Redesigning a minibinder for Kurthia MutT

The target is the DNA mismatch repair protein MutT from Kurthia: MHKRSAIILIEQGCVALIKRVKNGRRYYTFPGGKVEEDETVEAAAKREAFEELGLVVAIGNCLITVPYDGTQYYYYATRQSGIFGQGTGEEFVDMRAEDTYEAVWMPLQALRQHDIIPIEVVEKVLEQEGLYET

The starting design is a 77-residue minibinder: MSLRELLREARRLMDKILNSKDASERSRAMELFMEIYQEVDQAAKSGGNEEAERALAKLRKLFARYRAKRRALKRQQ

Modelled complex:
């Protein structure tokens, strides 16, 4: 049974996402990844934020869990240090590959206009932020 | 601990992150590396601290090597 951990980092009305282009499909995911052996779910969220966003974050409340071949945990997080995206988009392989990914800020008002996986998390974020009808 | 000592420790921690066969040791080393990163970042943001800014750049280079190795491993799966 696999565990995945991800973060919801919101600043100035925007949420941090990973923009993916894979096999011609453009979609977005919340920063995160597989929980490794002997690693807590919270430690994985923190590590993945550092790896994917270049940020050291503090992990807050778990907003939602999503069952999918195991459990995916989604934690609110706040930036403690680092510059968003620094060191994450410098890889020359991304420039040559047809499959790409990059960290982006997306306005909360735009979340429903994009293919963001999983949709359950988007719905919960919008509900929590009071933007369900905007 | 001085910036030089912090960098030396960060380098040691990165070696554990990359090479230790003990998952618990790797996880703890990553946590400590992030703590050093945060401490050096705070020193760099105090203003007028070029030594801290250079140290932060070195930490980013260390971490970039980690990210490149992790990405290469994921591609082989």
């Amino acid at each position: 049974m696999h565990k995945r951990s991800a973060i919801i980092l919101i600043e100035q009305g925007c949420v941090a996402l990973i923009k993916r282009v894979k096999n011609g499909r453009r979609y977005y995911t919340f920063p995160g990844g597989k929980v490794e052996e002997d690693e807590t779910v919270e430690a994985a969220a923190k590590r993945e934020a550092f790896e994917e966003l270049g940020l050291v974050v503090a992990i807050g409340n778990c907003l939602i869990t999503v069952p999918y071949d195991g459990t995916q945990y989604y934690y609110y997080a706040t930036r403690q240090s680092g510059i968003f995206g620094q060191g994450t988009g410098e890889e020359f392989v991304d420039m040559r590959a047809e499959d790409t990914y990059e960290a982006v800020w997306m306005p909360l008002q735009a979340l429903r206009q994009h293919d963001i996986i999983p949709i359950e998390v988007v719905e919960k974020v919008l509900e929590q932020e009071g933007l369900y009808e905007t | 601990m001085s910036l030089r000592e912090l960098l030396r420790e960060a380098r040691r921690l990165m070696d554990k992150i990359l090479n230790s066969k003990d998952a618990s040791e790797r996880s703890r080393a990553m946590e400590l590396f992030m703590e050093i990163y945060q401490e050096v970042d705070q020193a760099a943001k105090s203003g007028g601290n070029e030594e801290a800014e250079r140290a932060l750049a070195k930490l980013r280079k260390l971490f970039a090597r980690y990210r490149a190795k992790r990405r290469a491993l994921k591609r082989q799966q």

The site centers on a target helix carrying the aromatic F50 among the charged K46, R47 and E51. Nearby on the target are V56 and S81 in strands, an acidic loop with E36 and E37, and a loop with Q86, G87 and T88. The binder faces this surface with its second and third helices. All structures and binding effects described here come from computation, not experiment. Replacements are always in the binder, and target residues are identified as such.

What does F33→A/F63→H/R67→E do to the starting design? It is predicted to impair binding severely, and is dropped. A33 no longer reaches target F50, although H63 still does. R67 had hydrogen-bonded to the backbone of target E51 and G87, whereas E67 puts a negative charge beside that glutamate. Lost packing and charge repulsion may both contribute.

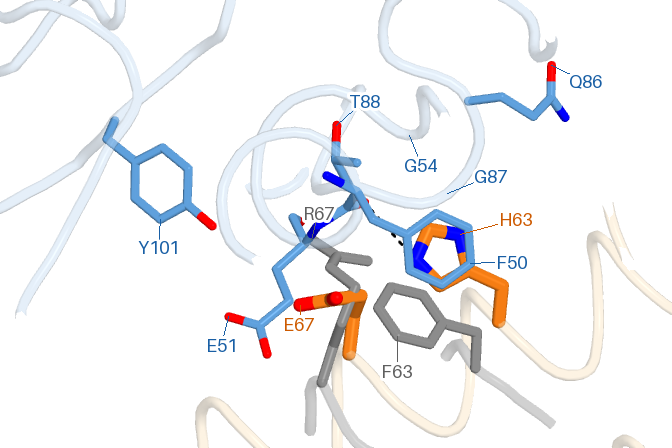
R67→E and F63→H near target F50, E51 and G87, with old side chains gray, new ones orange and target residues blue. Throughout, dashed lines are the polar contacts of just the one model drawn; the description keeps to bonds found in a majority of the models.

How does A23→K/M34→F/Y37→S, on the second helix, fare? Predicted binding is far worse, so the starting design stays. Originally, M34 and Y37 both lie against target F50 and V56. The variant cannot be placed reliably, so crowding by phenylalanine and a gap left by serine are only guesses.

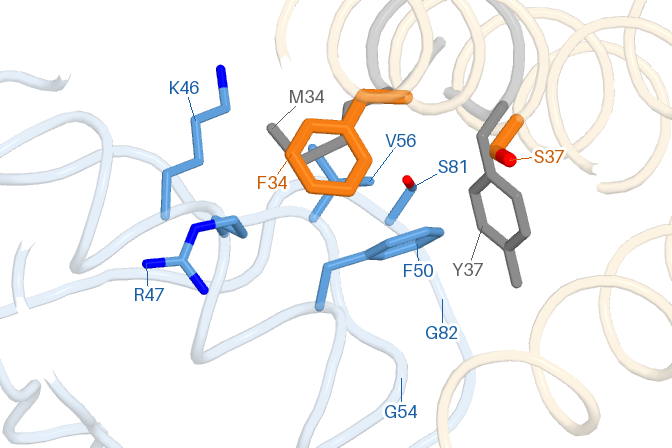
M34→F and Y37→S with target K46, R47, F50 and V56.

What about A23→E/F33→K/D41→E? This step is also predicted to impair binding greatly and is discarded. E23 and E41 gain hydrogen bonds to the backbone of target E37 and G82, and K33 forms a salt bridge with target E51. But E23 brings like charges together at the acidic loop, and target F50 loses an aromatic neighbor. These costs may outweigh the new bonds.

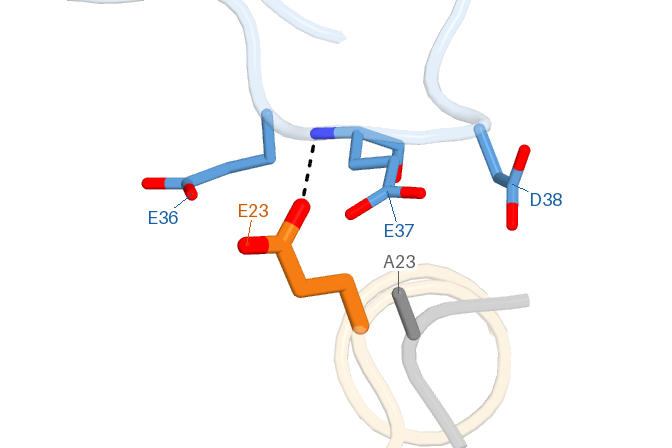
A23→E beside target E36, E37 and D38.

What follows from A23→S/F63→T? The pair is predicted to improve binding and gives the best design so far. Where alanine only touched target E37, serine hydrogen-bonds to its backbone and to target D38 without adding charge. On the third helix, the smaller T63 leaves target E51 but stays against target F50. Either replacement could account for the gain.

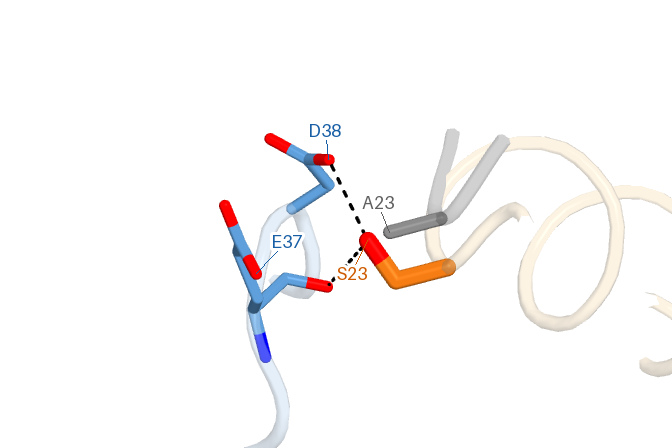
A23→S beside target E37 and D38.

How does this new design respond to S23→N/M34→V/R71→H? Modelled binding falls sharply, and none of these is kept. N23 loses serine's hydrogen bonds, while V34 retains target F50 and V56 but falls short of target K46 and R47. Position 71 trades a backbone partner, target Y101, for target E51 and E52. Their separate effects cannot be told apart.

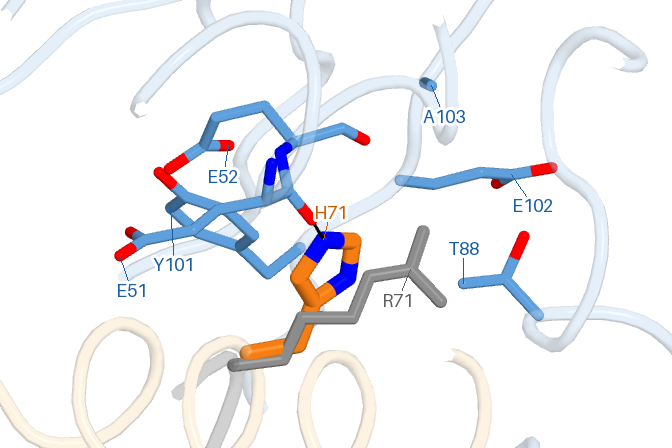
R71→H among target E51, E52, T88 and Y101.

What happens with S23→A/Q38→L/R60→Q? Predicted binding is essentially unchanged, so the best design so far stands. Position 38 shifts from target S81 to Q80, and position 60 from target I83 to Q86. A23 gives up serine's hydrogen bonds, suggesting that they matter little or that the other changes compensate.

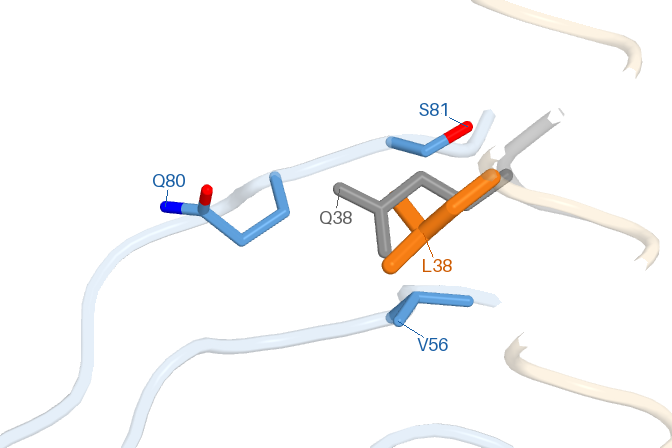
Q38→L near target V56, Q80 and S81.

Where does F33→Y/R67→H/K74→S lead? It is predicted to impair binding and is set aside. Y33 keeps a ring against target F50. H67, however, lacks arginine's hydrogen bonds to the target backbone, and S74 loses lysine's salt bridges with target E48, E51 and E52. Removing positive charge from beside this acidic patch is a plausible cause.

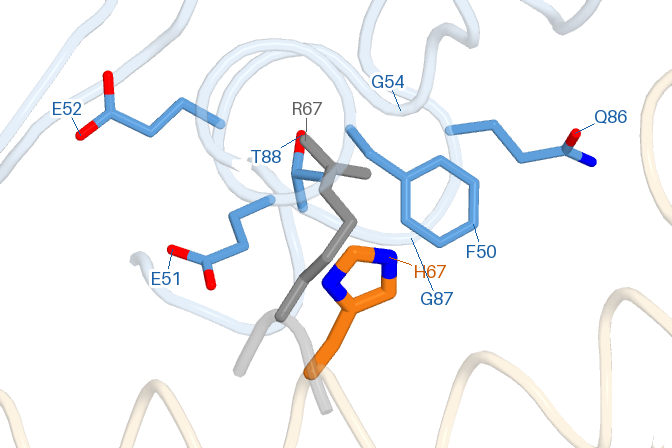
R67→H near target E51, E52, G87 and T88.

What is the effect of R60→Q/A64→P/Y66→I, all on the third helix? Binding is predicted to weaken, and the step is not kept. Y66 had hydrogen-bonded to target E51; isoleucine has no hydroxyl and rests on target F50 instead. Position 64 has no lasting contact before or after, but proline may distort the helix. R60→Q already appeared in a neutral step, making the other two likelier causes.

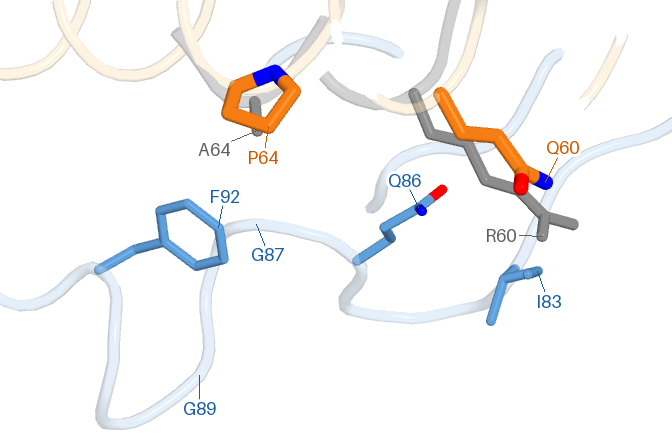
R60→Q and A64→P near target I83, Q86 and F92.

What comes of E31→L/M34→I/R67→M? This step is predicted to improve binding, and all three replacements join S23 and T63 in the best design so far. E31 only grazed target A43, whereas leucine lies against target A43 and R47. I34 lets go of target K46 and R47 but keeps target F50 and V56. M67 exchanges hydrogen bonds to the backbone of target E51 and E52 for packing against target L53, G54 and Q86. Elsewhere, S23 now hydrogen-bonds to target E36, and S27 to target R47. Better nonpolar packing may explain the gain, though no single replacement can be credited.

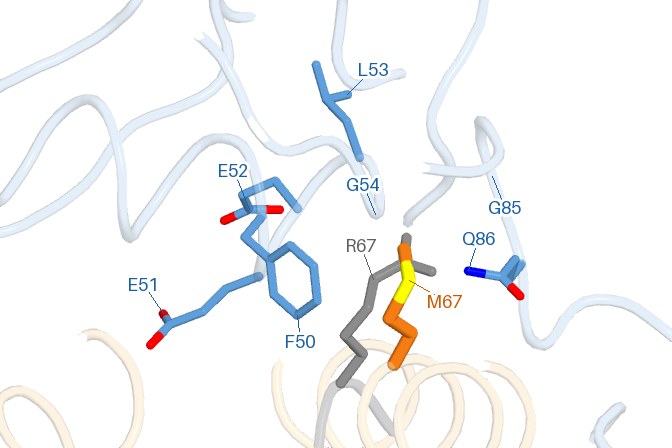
R67→M among target E51, L53, G54 and Q86.

Does S23→K/S27→A/M30→V make a difference? Computed binding stays about level, and the step is not adopted. K23 and A27 lose the serines' hydrogen bonds to target E36 and R47, and V30 leaves target F50 while retaining target R47 and E51. New hydrogen bonds from D41 to target S81 and from Y66 to target E51 may offset this.

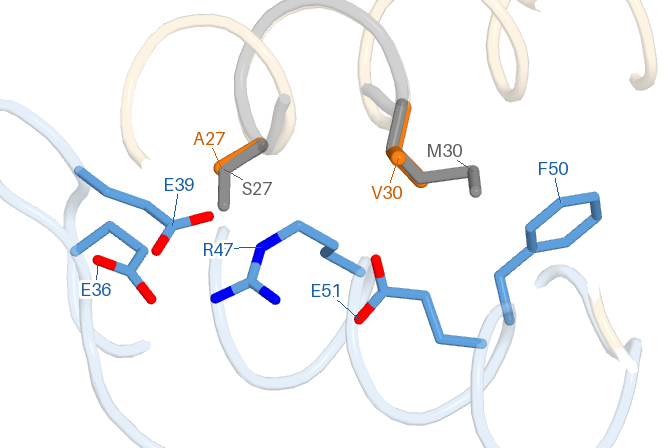
S27→A and M30→V near target E36, R47, F50 and E51.

How about M30→F/R70→H/R75→K? It is predicted to impair binding markedly and is rejected. R70 had formed salt bridges with target E48, E51 and E52; histidine, usually uncharged, offers hydrogen bonds instead. F30 loses target E51, K75 loses target D99, and the hydrogen bonds from S23 and S27 disappear. Weaker charge pairing is a reasonable suspect, as is the ring's bulk at position 30.

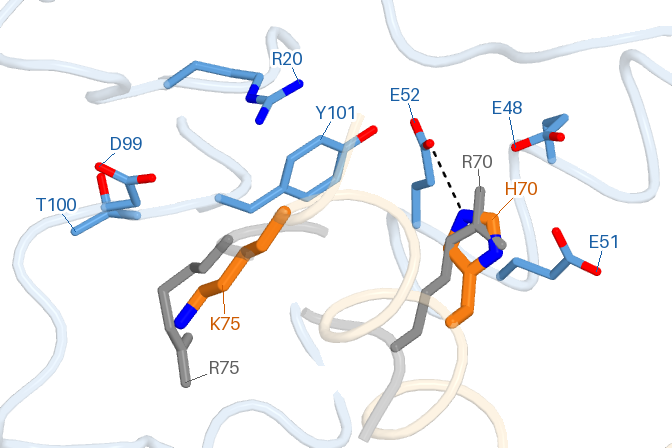
R75→K and R70→H with target E48, E51, E52, D99 and Y101.

What does F33→Y/Q38→L/A64→Q bring? No real change in binding is predicted, so the design stays as it is. Y33 still meets target F50, L38 keeps target V56 and adds target Q80, and Q64 merely brushes target Q86. Tyrosine's acceptability here suggests that the earlier loss involving F33→Y came from R67→H or K74→S.

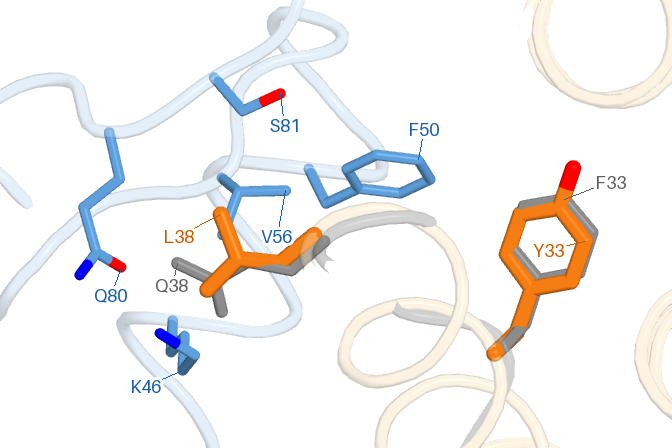
Q38→L and F33→Y near target F50, V56 and Q80.

And S23→A/I34→V? Predicted binding is again about the same, and the pair is not carried forward. Valine covers target F50 and V56 as isoleucine does, while alanine loses the hydrogen bond to target E36 at little apparent cost. Valine alone therefore seems unlikely to explain the earlier drop with S23→N/M34→V/R71→H, although the surrounding design has changed.

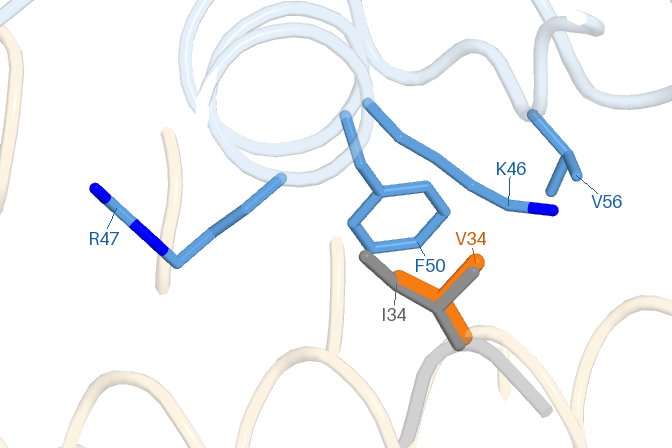
I34→V beside target F50 and V56.

How does Q38→K/A64→S turn out? A large loss of binding is predicted, and neither is retained. K38 keeps target V56 and adds target Q80, much as leucine did, and S64 settles against target F92. Elsewhere, M67 leaves target L53 and Q86, and S27 loses its hydrogen bond to target R47. The local contacts do not explain so large a loss; a wider shift in fit might.

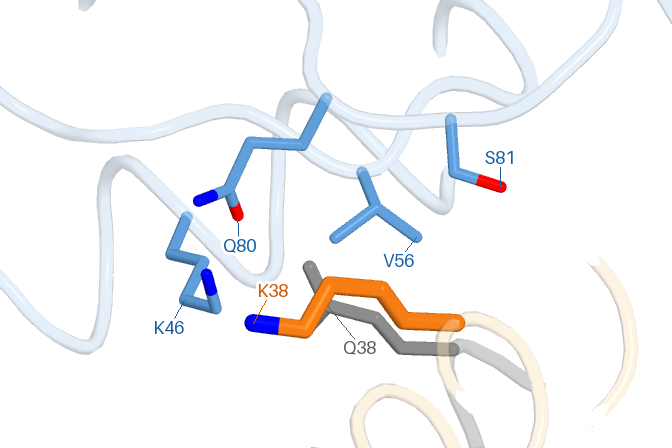
Q38→K near target K46, V56 and Q80.

What results from S24→T/S27→E/F33→P? The step is predicted to impair binding heavily and is dropped. T24 gains a hydrogen bond to target D38, but E27 abandons target R47 and sits near the like-charged target E39. P33 loses contact with target F50 and may also bend the second helix.

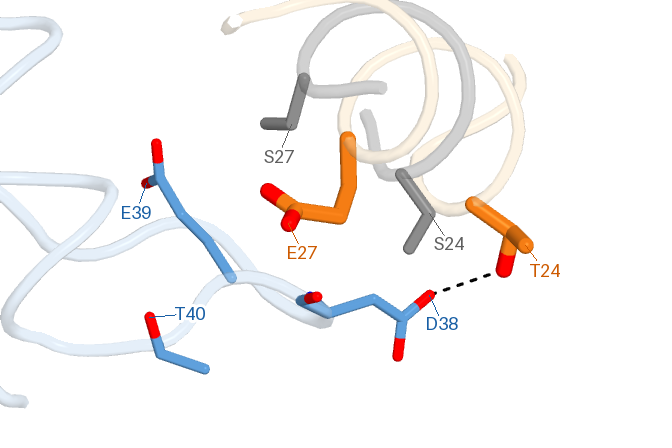
S27→E and S24→T near target D38, E39 and T40, with the old binder superimposed on the new pose.

Does Y37→F/R65→Y alter anything? Modelled binding hardly moves, and the best design so far remains. F37 touches target F50, V56 and G82 just as tyrosine does, suggesting that the hydroxyl is dispensable. Position 65 only skims target F92 with either side chain.

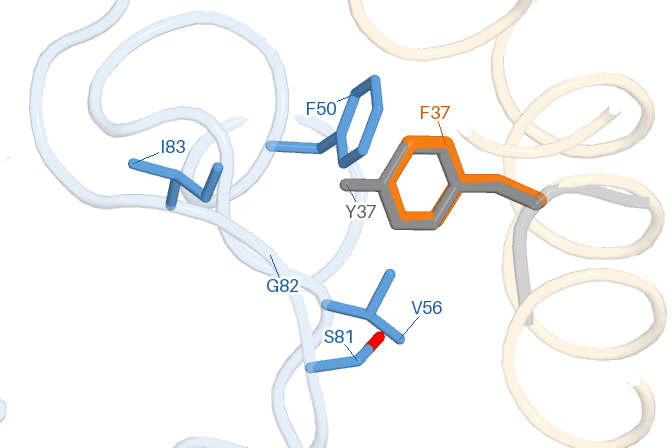
Y37→F among target F50, V56 and G82.

What about Y66→H/A68→E/Q77→M? Binding is predicted to stay much the same, so nothing is adopted. H66 remains against target E51, while E68 loses most of alanine's contact with target G87 and F92. Position 77 hydrogen-bonds to target K22 through backbone atoms, an interaction that survives the change of side chain.

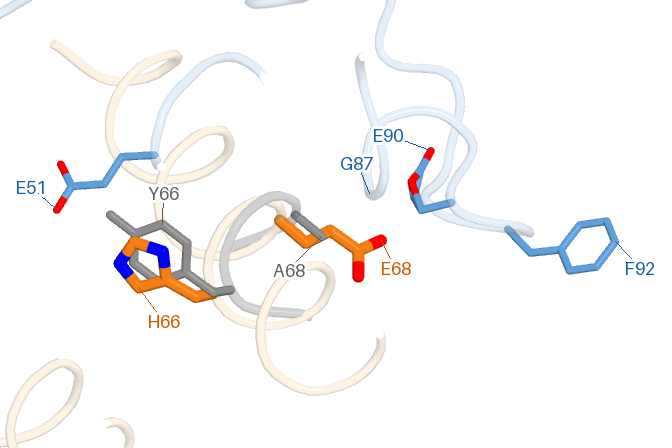
A68→E and Y66→H near target E51, G87 and F92.

How does the design take S27→D/M30→N/Y37→T? Predicted binding is far poorer, and the step is discarded. No dependable bound arrangement emerges, so the new contacts are unknown. M30 and Y37 had both flanked target F50, and shorter, polar side chains would plausibly cover it less well.

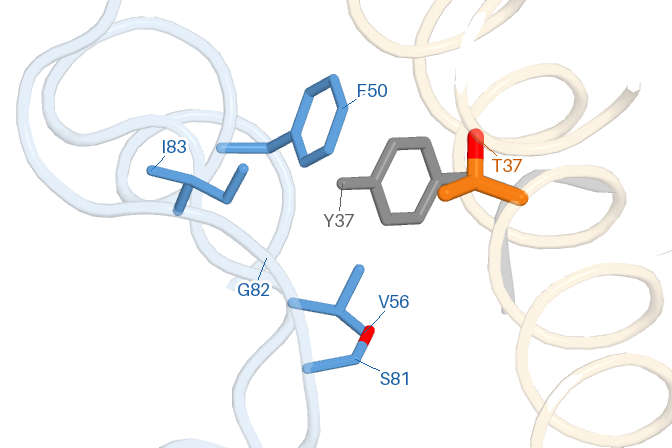
Y37→T near target F50, V56 and G82, with the variant superimposed on the earlier design's pose.

What does M30→T/K45→W/M67→E do? It is predicted to impair binding strongly and is not kept. T30 loses target F50, and W45 makes no lasting contact where lysine had grazed target Q80. E67 leaves methionine's place by target L53, G54 and Q86 to lie against target E51. As in the first step, an acid here may suit its surroundings poorly, though neither step isolates it.

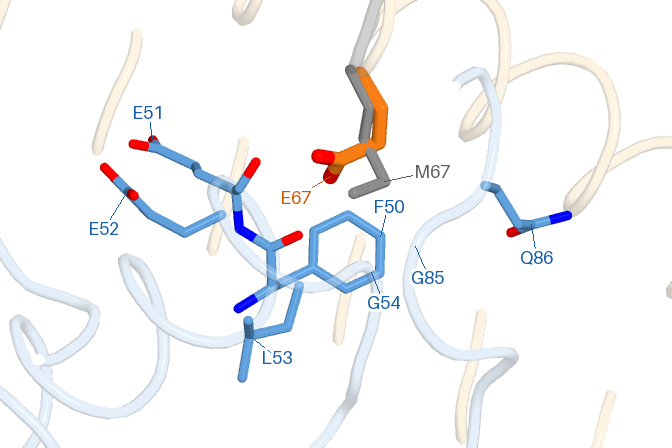
M67→E near target E51, L53, G54 and Q86.

The best design overall carries A23→S/E31→L/M34→I/F63→T/R67→M: MSLRELLREARRLMDKILNSKDSSERSRAMLLFIEIYQEVDQAAKSGGNEEAERALAKLRKLTARYMAKRRALKRQQ

It is predicted to bind far better than the starting design, and its interface is modelled with confidence.

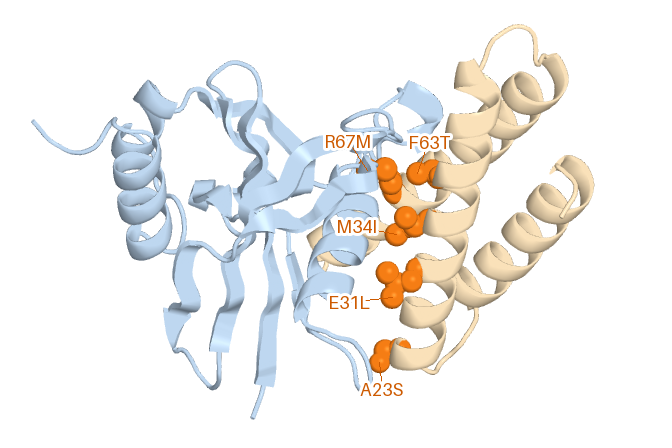
The final complex, with the target pale blue, the binder pale orange and side chains that differ from the start as orange spheres.

The predictions favor a largely nonpolar cover over target F50 and V56, supplied by binder M30, F33, I34 and Y37, with T63 alongside. Either phenylalanine or tyrosine suits positions 33 and 37, and isoleucine or valine suits 34. The favored design extends this packing with L31 against target A43 and R47, and M67 against target L53, G54 and Q86.

Beside this core, the predictions favor positive charge facing target E48, E51 and E52, provided by binder R70, while R71, K74 and R75 lie along target Y101. Position 23 accepts serine, alanine or lysine, and 38 accepts glutamine or leucine. Because replacements came in groups, the cautions are inferences: avoid acids at 23, 27 and 67, proline within the contacting helices, loss of the rings at 33 and 37, and removal of the positive charge opposite the target's glutamate cluster.